A tryptophan on a β-strand, flanked by an arginine and a serine, is the most distinctive residue of the site examined here on RelE, an addiction module toxin from Spirochaetota. The binder is a nanobody, and both chains are numbered sequentially. All structures and binding effects below are computed predictions, not experimental measurements.

Target sequence: MPTFEKQWKEANLSDDDLKDLEVFLCEHPEAGDLIQGTGGLRKLRWSIPGKGKSGGIRTLYVDFAAYEQIHMITCFRKANKESLSKAEKQSIKSLIDQIKDNLRKKRSSK

Starting nanobody: QVQLVETGGGLVQPGGSLRLSCTASGFTIKDYPMTWYRQAPGKQRELVAVINDSSSYINYTDSVRGRFTISRDNTKNMVYLQMNSLKPEDTAVYYCNVGSGSSWGQGTQVTVSS

Predicted structure:
């Protein structure tokens, strides 16, 4: 699924900008606020000081602690999207469940 | 023009307290996680404390947990570090930063000495 990386690039943010976010989340996986009804999705506001005009980007991710992995699900600027709809939360919950199932299968086949 | 200025350091005896302040200019801290780091002589810079944008997540390195408190005042564009029960091991230059940070100010020296 190309959603996070595609949306990050469409927001004119670089791979180096993403690395900074990834470093932060590796150290602080619980820094994002939990979104109810999604099975573990967290939202963290992020931005690069002195870069761009926008008031930041919402980054949406899941910490699969049992598998020591953080999955970046999607991102969007506030100007483009205010919040997730109920339908979007349900769709993301299904995606998160599928990722968890895939992680379980990979661990079993190794 | 993004600038972070740390103040409040000084010389204190073990068991004493200090309150550090970080003043931000050129941006508003409202939308960012803010952090405190420290660097002791001859050591690598280490994370001390972090507070996210909404103050719903706060974390500390183990050596300061229970003694230090990070807080923010978005209306004043400031971040604070209250340091209690100070130990000689807390001696360092303290820096604030935005998120994981790549740009550092002068810092403020904290010296804990008997």
């Amino acid at each position: 699924m190309p959603t996070f990386e595609k949306q990050w690039k469409e927001a004119n943010l670089s791979d180096d900008d993403l690395k900074d976010l990834e470093v932060f989340l590796c150290e602080h996986p619980e820094a994002g606020d939990l979104i109810q009804g999604t099975g573990g999705l967290r939202k963290l506001r992020w931005s690069i000081p002195g870069k761009g005009k926008s008031g930041g980007i919402r980054t949406l991710y899941v910490d699969f602690a049992a598998y020591e992995q953080i999955h970046m699900i999607t991102c969007f600027r506030k100007a483009n999207k205010e919040s997730l709809s109920k339908a979007e939360k349900q769709s993301i919950k299904s995606l998160i469940d599928q990722i968890k199932d895939n992680l379980r299968k990979k661990r079993s086949s190794k | 023009q993004v600038q972070l200025v740390e103040t409040g350091g000084g010389l204190v005896q073990p068991g004493g307290s200090l309150r550090l302040s970080c003043t931000a200019s050129g941006f508003t801290i409202k939308d960012y996680p803010m952090t405190w780091y420290r660097q002791a002589p001859g050591k690598q810079r280490e994370l001390v404390a972090v507070i996210n944008d909404s103050s719903s997540y706060i974390n500390y390195t183990d050596s300061v947990r229970g003694r230090f408190t990070i807080s923010r005042d978005n209306t004043k564009n400031m971040v604070y570090l209250q340091m209690n029960s100070l130990k000689p091991e807390d001696t360092a230059v303290y820096y604030c930063n935005v998120g994981s940070g790549s740009s550092w100010g002068q810092g403020t020296q904290v010296t804990v000495s008997s």

The starting nanobody, which has no reliably predicted position on the target, serves as the first working design.

The first design has asparagine in place of Asp31 and leucine in place of Tyr32, both in CDR1, and is far superior by the score. A defined complex appears. Asn31 forms backbone-to-backbone hydrogen bonds with target Trp46 and Ser47 and rests against Gly56, while Leu32 lies against target Trp46, Ser47 and Pro49. A smaller hydrophobic side chain may let the backbones approach, although this design cannot separate the two replacements. Both are carried forward.

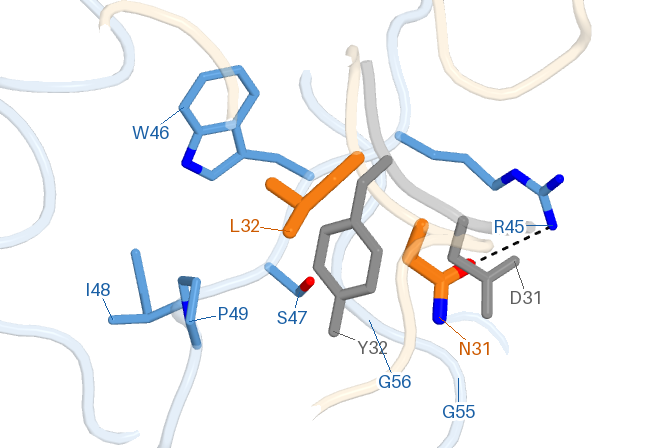
Asparagine in place of Asp31 and leucine in place of Tyr32 near target Trp46, Ser47 and Pro49, with old side chains gray, new ones orange and target residues blue. In every panel, a dashed line is a polar contact in that particular model; only those that persist from model to model count as bonds in the text.

Methionine in place of both Phe27 (CDR1) and Asp53 (CDR2) is predicted to be very harmful. In the working design, Phe27 touches target Pro49 and Asp53 forms a salt bridge with target Arg45. Methionine offers neither a ring nor a charge, and either loss could explain why the variant cannot be placed reliably.

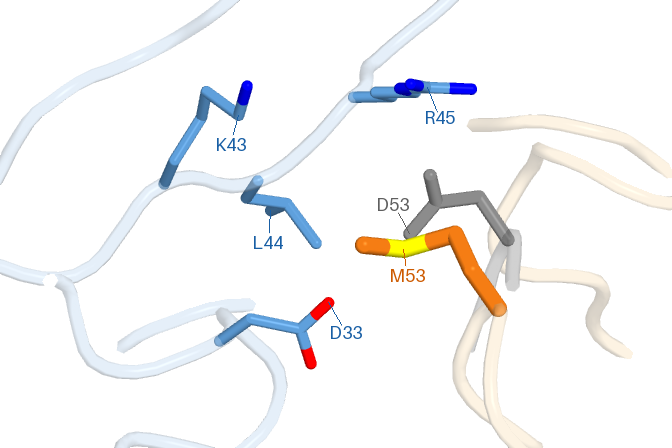
Methionine in place of Asp53, beside target Leu44 and Arg45.

With proline in place of Ser102 in CDR3, the design is superior by the score. The serine only grazes target Asp20, and the proline makes no consistent contact, but binder Trp104 now meets target Pro49. Proline restricts the backbone, so the benefit may come indirectly through loop shape. Pro102 joins the working design.

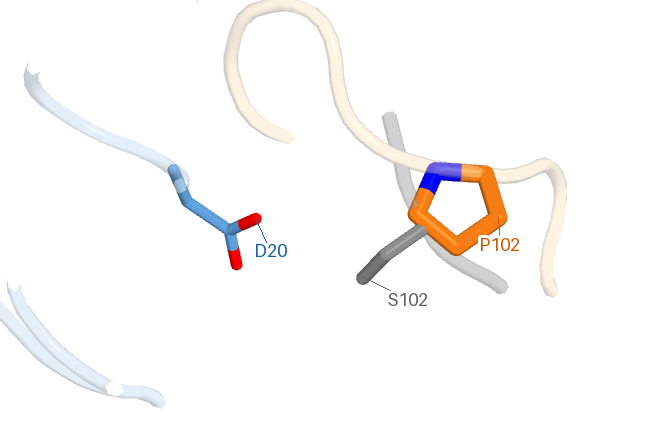
Proline in place of Ser102, with target Asp20.

Aspartate in place of Asn31, together with phenylalanine in place of Leu32, is far inferior by the score. No dependable complex remains. Beforehand, Asn31 bonds to the target backbone at Trp46, Ser47 and Gly55, with Leu32 fitted alongside. Phenylalanine resembles the starting tyrosine, which suggests that an aromatic ring suits position 32 poorly, though neither replacement is tested alone here.

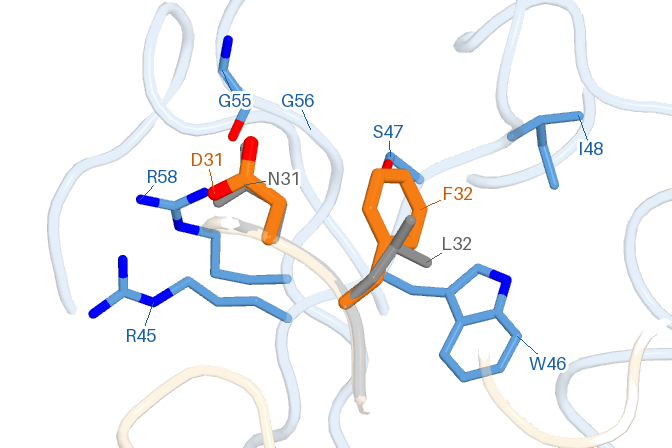
Aspartate in place of Asn31 and phenylalanine in place of Leu32, overlaid on the earlier pose near target Arg45, Trp46 and Ser47.

Tyrosine in place of Gly99 in CDR3 is predicted to be harmless, with no clear benefit. Whereas glycine merely brushes target Phe24 and Trp46, tyrosine lies against both, reaches target Asp20 and hydrogen bonds to the backbone of target Ser47. Binder Leu32, however, loses its contact with Trp46, so gain and loss may cancel. The working design keeps glycine.

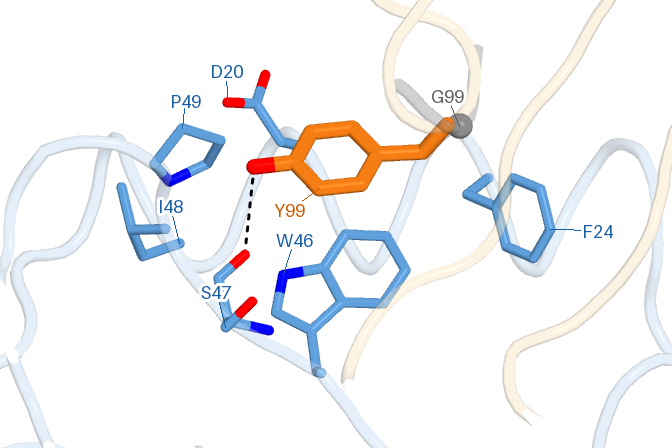
Tyrosine in place of Gly99, among target Asp20, Phe24, Trp46 and Ser47.

A design with tyrosine in place of Asp53 and glycine in place of Ser100 (CDR3) is far inferior by the score. It gives up the carboxylate that pairs with target Arg45, as well as a serine that touches target Phe24 and hydrogen bonds to Glu27. Its position becomes uncertain, possibly through the loss of either polar interaction.

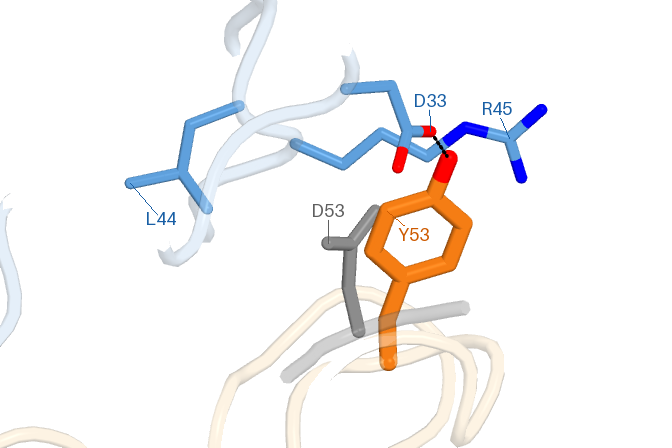
Tyrosine in place of Asp53, near target Asp33, Leu44 and Arg45.

Tyrosine in place of Asn31, combined with arginine in place of Ser100, is predicted to be strongly harmful. The original residues are small and hydrogen bond to the target backbone and target Glu27, respectively. Arginine could in principle pair with that glutamate, but no convincing complex emerges. One or both new side chains may be too bulky.

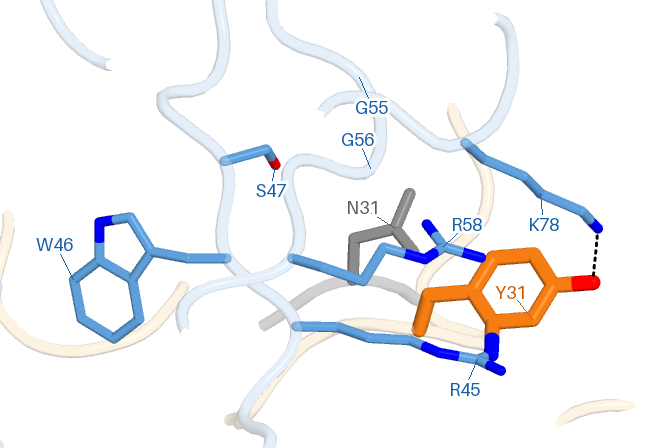
Tyrosine in place of Asn31, with target Arg45, Trp46, Gly56 and Arg58.

Phenylalanine in place of Pro33 (CDR1) and methionine in place of Val50 (CDR2) give a design that is far inferior by the score. Pro33 nestles among target Phe24, Leu44 and Trp46, and Val50 meets target Phe24 and His28. The variant has no settled placement, perhaps because this largely hydrophobic patch leaves little room for larger residues, or because CDR1 needs the rigidity of proline.

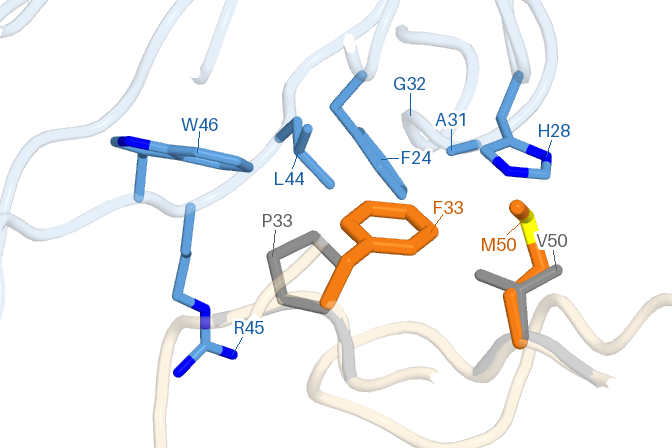
Phenylalanine in place of Pro33 and methionine in place of Val50, overlaid on the earlier pose by target Phe24, His28, Leu44 and Trp46.

Within CDR2, serine in place of Asp53 and glycine in place of Tyr57 are together predicted to be very harmful. Serine cannot reproduce the salt bridge to target Arg45, and glycine removes a ring that lies across target His28, Glu30 and Ala31. The complex is no longer predicted with confidence, and either loss may be responsible.

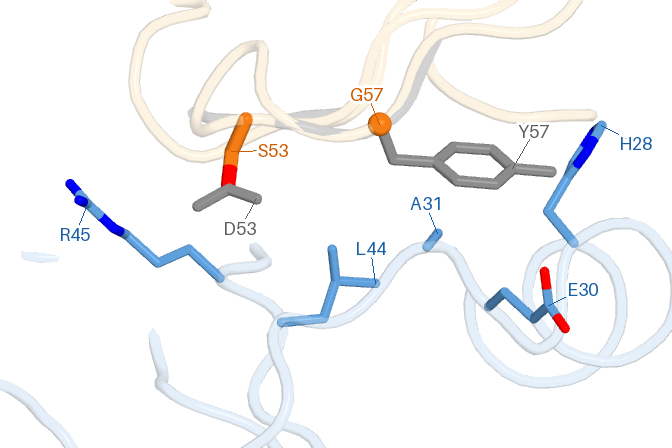
Serine in place of Asp53 and glycine in place of Tyr57, overlaid on the earlier pose near target His28, Glu30, Ala31 and Arg45.

Serine in place of Asn52, with asparagine in place of Asp53, is far inferior by the score. In the working design, Asn52 hydrogen bonds to the backbone of target Ala31, which the shorter serine may not reach. Asparagine at 53 keeps the shape of aspartate but lacks its charge opposite target Arg45. Modest as these changes are, the pair leaves no reliable binding mode.

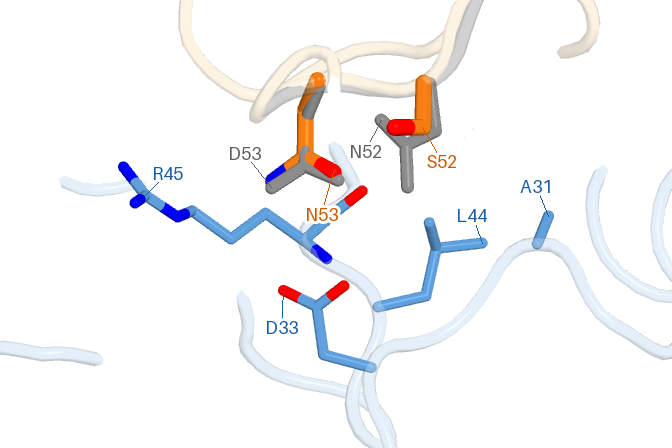
Serine in place of Asn52 and asparagine in place of Asp53, overlaid on the earlier pose beside target Ala31 and Arg45.

Isoleucine in place of Lys30 in CDR1 is about level with the working design by the score. Both residues make only glancing contact with target Arg45, which suggests that this side chain contributes little to the interface. Lysine stays.

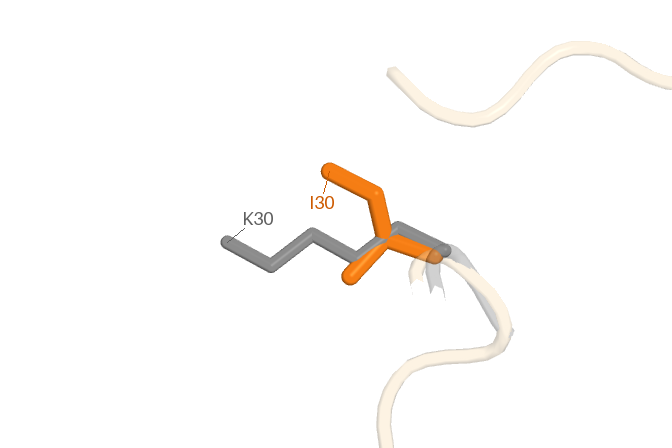
Isoleucine in place of Lys30, with no target residue near enough to be drawn.

Isoleucine in place of Phe27 is predicted to be highly harmful. The ring's contact with target Pro49 gives way to a faint touch on target Ser47. Binder Asn31 loses its backbone bond with Ser47 and its contact with target Gly56, and binder Val98 parts from Pro49. New contacts, from Asn31 to target Arg45 and from binder Leu47 to target His28, do not compensate. The phenylalanine probably both covers Pro49 and supports the shape of CDR1.

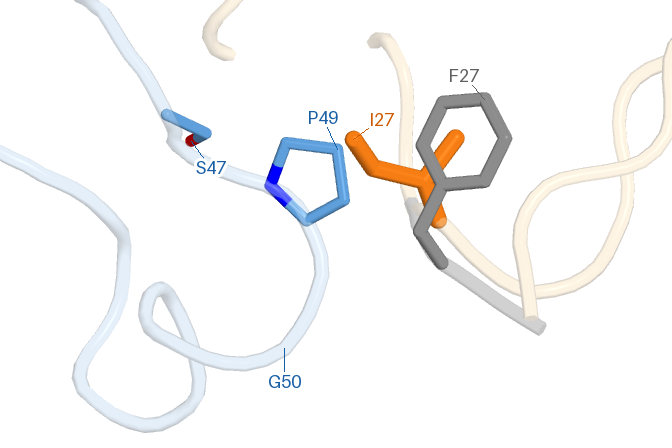
Isoleucine in place of Phe27, near target Ser47, Pro49 and Gly50.

A design with aspartate in place of Asn31 and glutamate in place of Asp53 is superior by the score. Asp31 keeps the backbone bonds with target Trp46 and Ser47 and adds salt bridges to target Arg45 and Arg58. Position 53 exchanges its salt bridge for a hydrogen bond to the Arg45 backbone and gains contact with target Leu44, while binder Val98 leaves target Pro49. An acid beside two arginines plausibly helps, as may the longer reach of glutamate, but the credit cannot be divided. Both enter the working design.

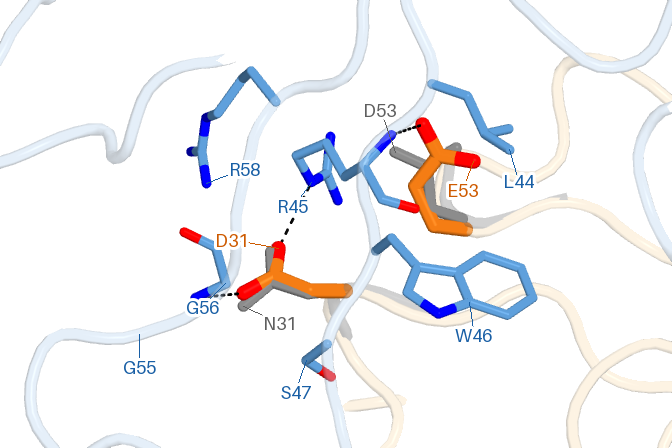
Aspartate in place of Asn31 and glutamate in place of Asp53, with target Leu44, Arg45, Trp46 and Arg58.

Tyrosine in place of Phe27, paired with proline in place of Asp31, is predicted to be very harmful. The variant finds no dependable position. Proline has neither a charge for the target arginines nor an amide hydrogen for backbone pairing, making it a likely cause, though the hydroxyl added to the ring that meets target Pro49 may also matter.

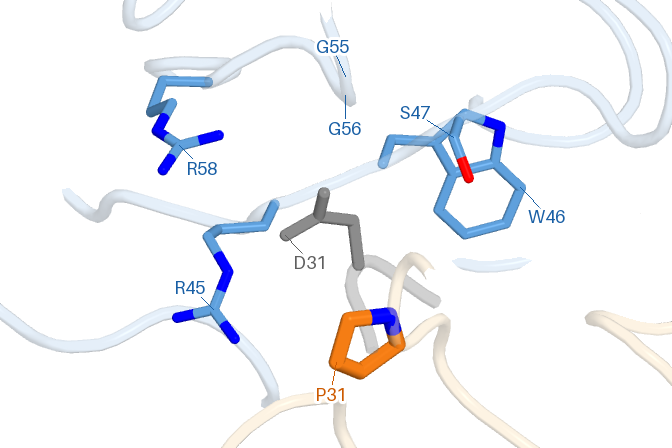
Proline in place of Asp31, overlaid on the earlier pose near target Arg45, Trp46, Ser47 and Arg58.

Tyrosine in place of Leu32, on its own, is far inferior by the score. Leucine fits against target Trp46, Ser47 and Pro49, and restoring the starting residue is enough to make the whole placement uncertain. This isolates position 32 and supports the inference that aromatic bulk there also hinders the starting nanobody and the phenylalanine variant.

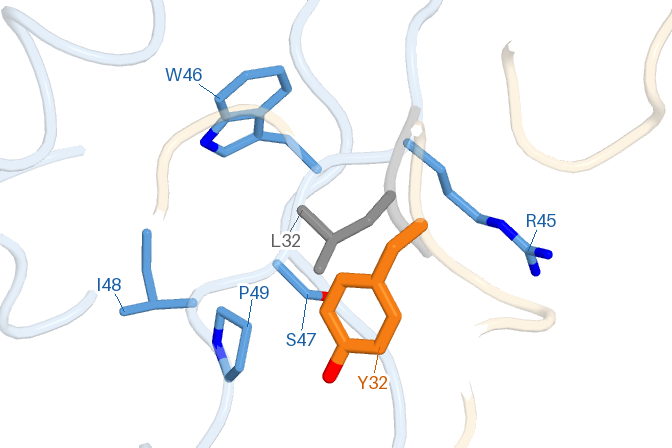
Tyrosine in place of Leu32, beside target Trp46, Ser47 and Pro49.

When tyrosine in place of Leu32 comes with valine in place of Pro33, the pair is predicted to be strongly harmful. The nanobody shifts, so that Tyr32 touches only target Pro49 and Val33 meets target Phe24 and Leu44, with neither reaching Trp46. Binder Lys30 and Asp31 lose their backbone bonds to the target. Binder Leu47 gains contact with target His28 and binder Ser54 bonds to target Asp33, but that acid also lies close to the like-charged binder Glu53. The replacements appear to pull CDR1 off the target strand.

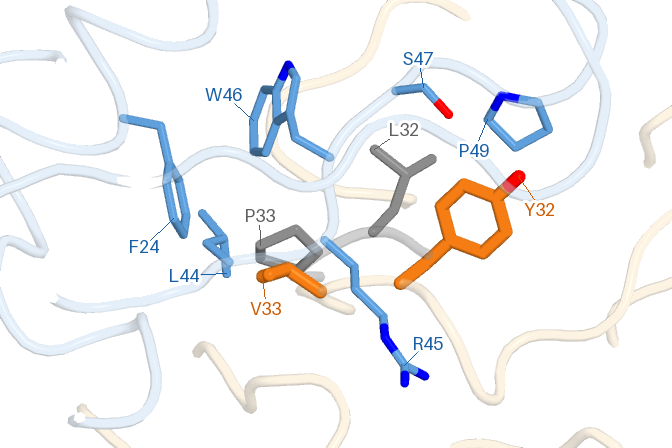
Tyrosine in place of Leu32 and valine in place of Pro33, with target Phe24, Leu44, Trp46 and Pro49.

Proline in place of Asp31 and glycine in place of Ser100 yield a design far inferior by the score. The first removes the acid that pairs with target Arg45 and Arg58 and may disturb backbone bonding, while the second removes the serine that bonds to target Glu27. No trustworthy complex is predicted, and the share of each is unknown.

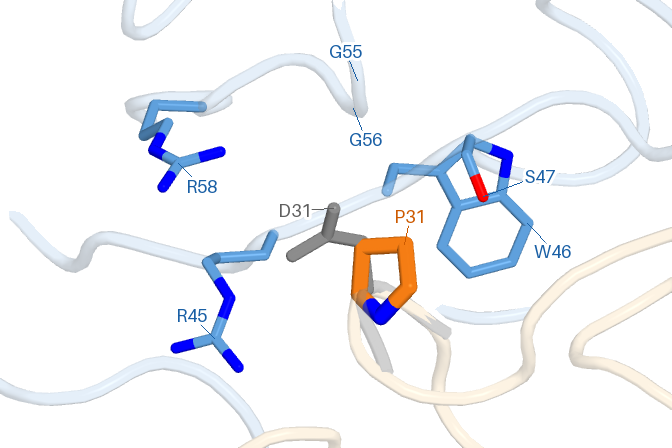
Proline in place of Asp31, overlaid on the earlier pose among target Arg45, Ser47, Gly56 and Arg58.

The best design overall has leucine in place of Tyr32, glutamate in place of Asp53 and proline in place of Ser102, with position 31 back at its original aspartate. It is far superior to the start by the score, and its interface is predicted with confidence.

Final nanobody: QVQLVETGGGLVQPGGSLRLSCTASGFTIKDLPMTWYRQAPGKQRELVAVINESSSYINYTDSVRGRFTISRDNTKNMVYLQMNSLKPEDTAVYYCNVGSGPSWGQGTQVTVSS

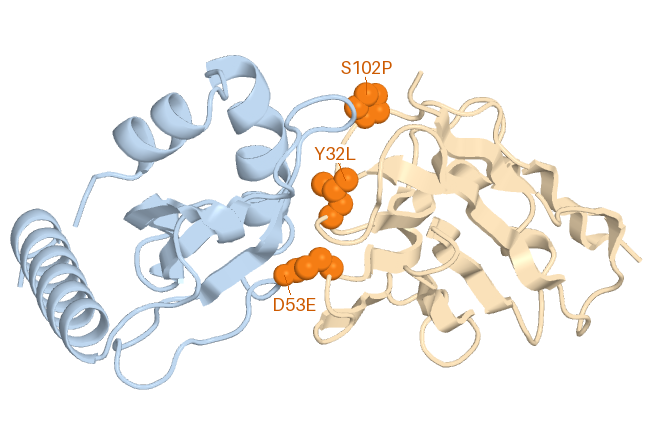
The whole final complex, with the target pale blue, the binder pale orange and the side chains that differ from the start as orange spheres.

On this target, the predictions favor a CDR1 that pairs its backbone with target Trp46 and Ser47 and surrounds the tryptophan with compact hydrophobic residues, leucine at 32 and proline at 33. Single replacements give the firmest support to Leu32 and to binder Phe27, whose ring meets target Pro49. Acids at binder positions 31 and 53 are favored together, with aspartate facing target Arg45 and Arg58 and glutamate reaching target Leu44 and the Arg45 backbone.

Around this core, the favored design keeps a small hydrophobic Val50 and an aromatic Tyr57 against target His28. Its small polar Asn52, Ser56 and Ser100 bond to target Ala31, Asp33 and Glu27, respectively, although none of these five binder positions is tested alone. Proline at 102 seems to help indirectly, while isoleucine at 30 and tyrosine at 99 bring no predicted gain. The predictions disfavor an aromatic ring at 32 and isoleucine at 27. On the weaker evidence of paired replacements, they also disfavor proline or tyrosine at 31, an uncharged residue at 53, and the substitutions tried at 33, 50, 52, 57 and 100.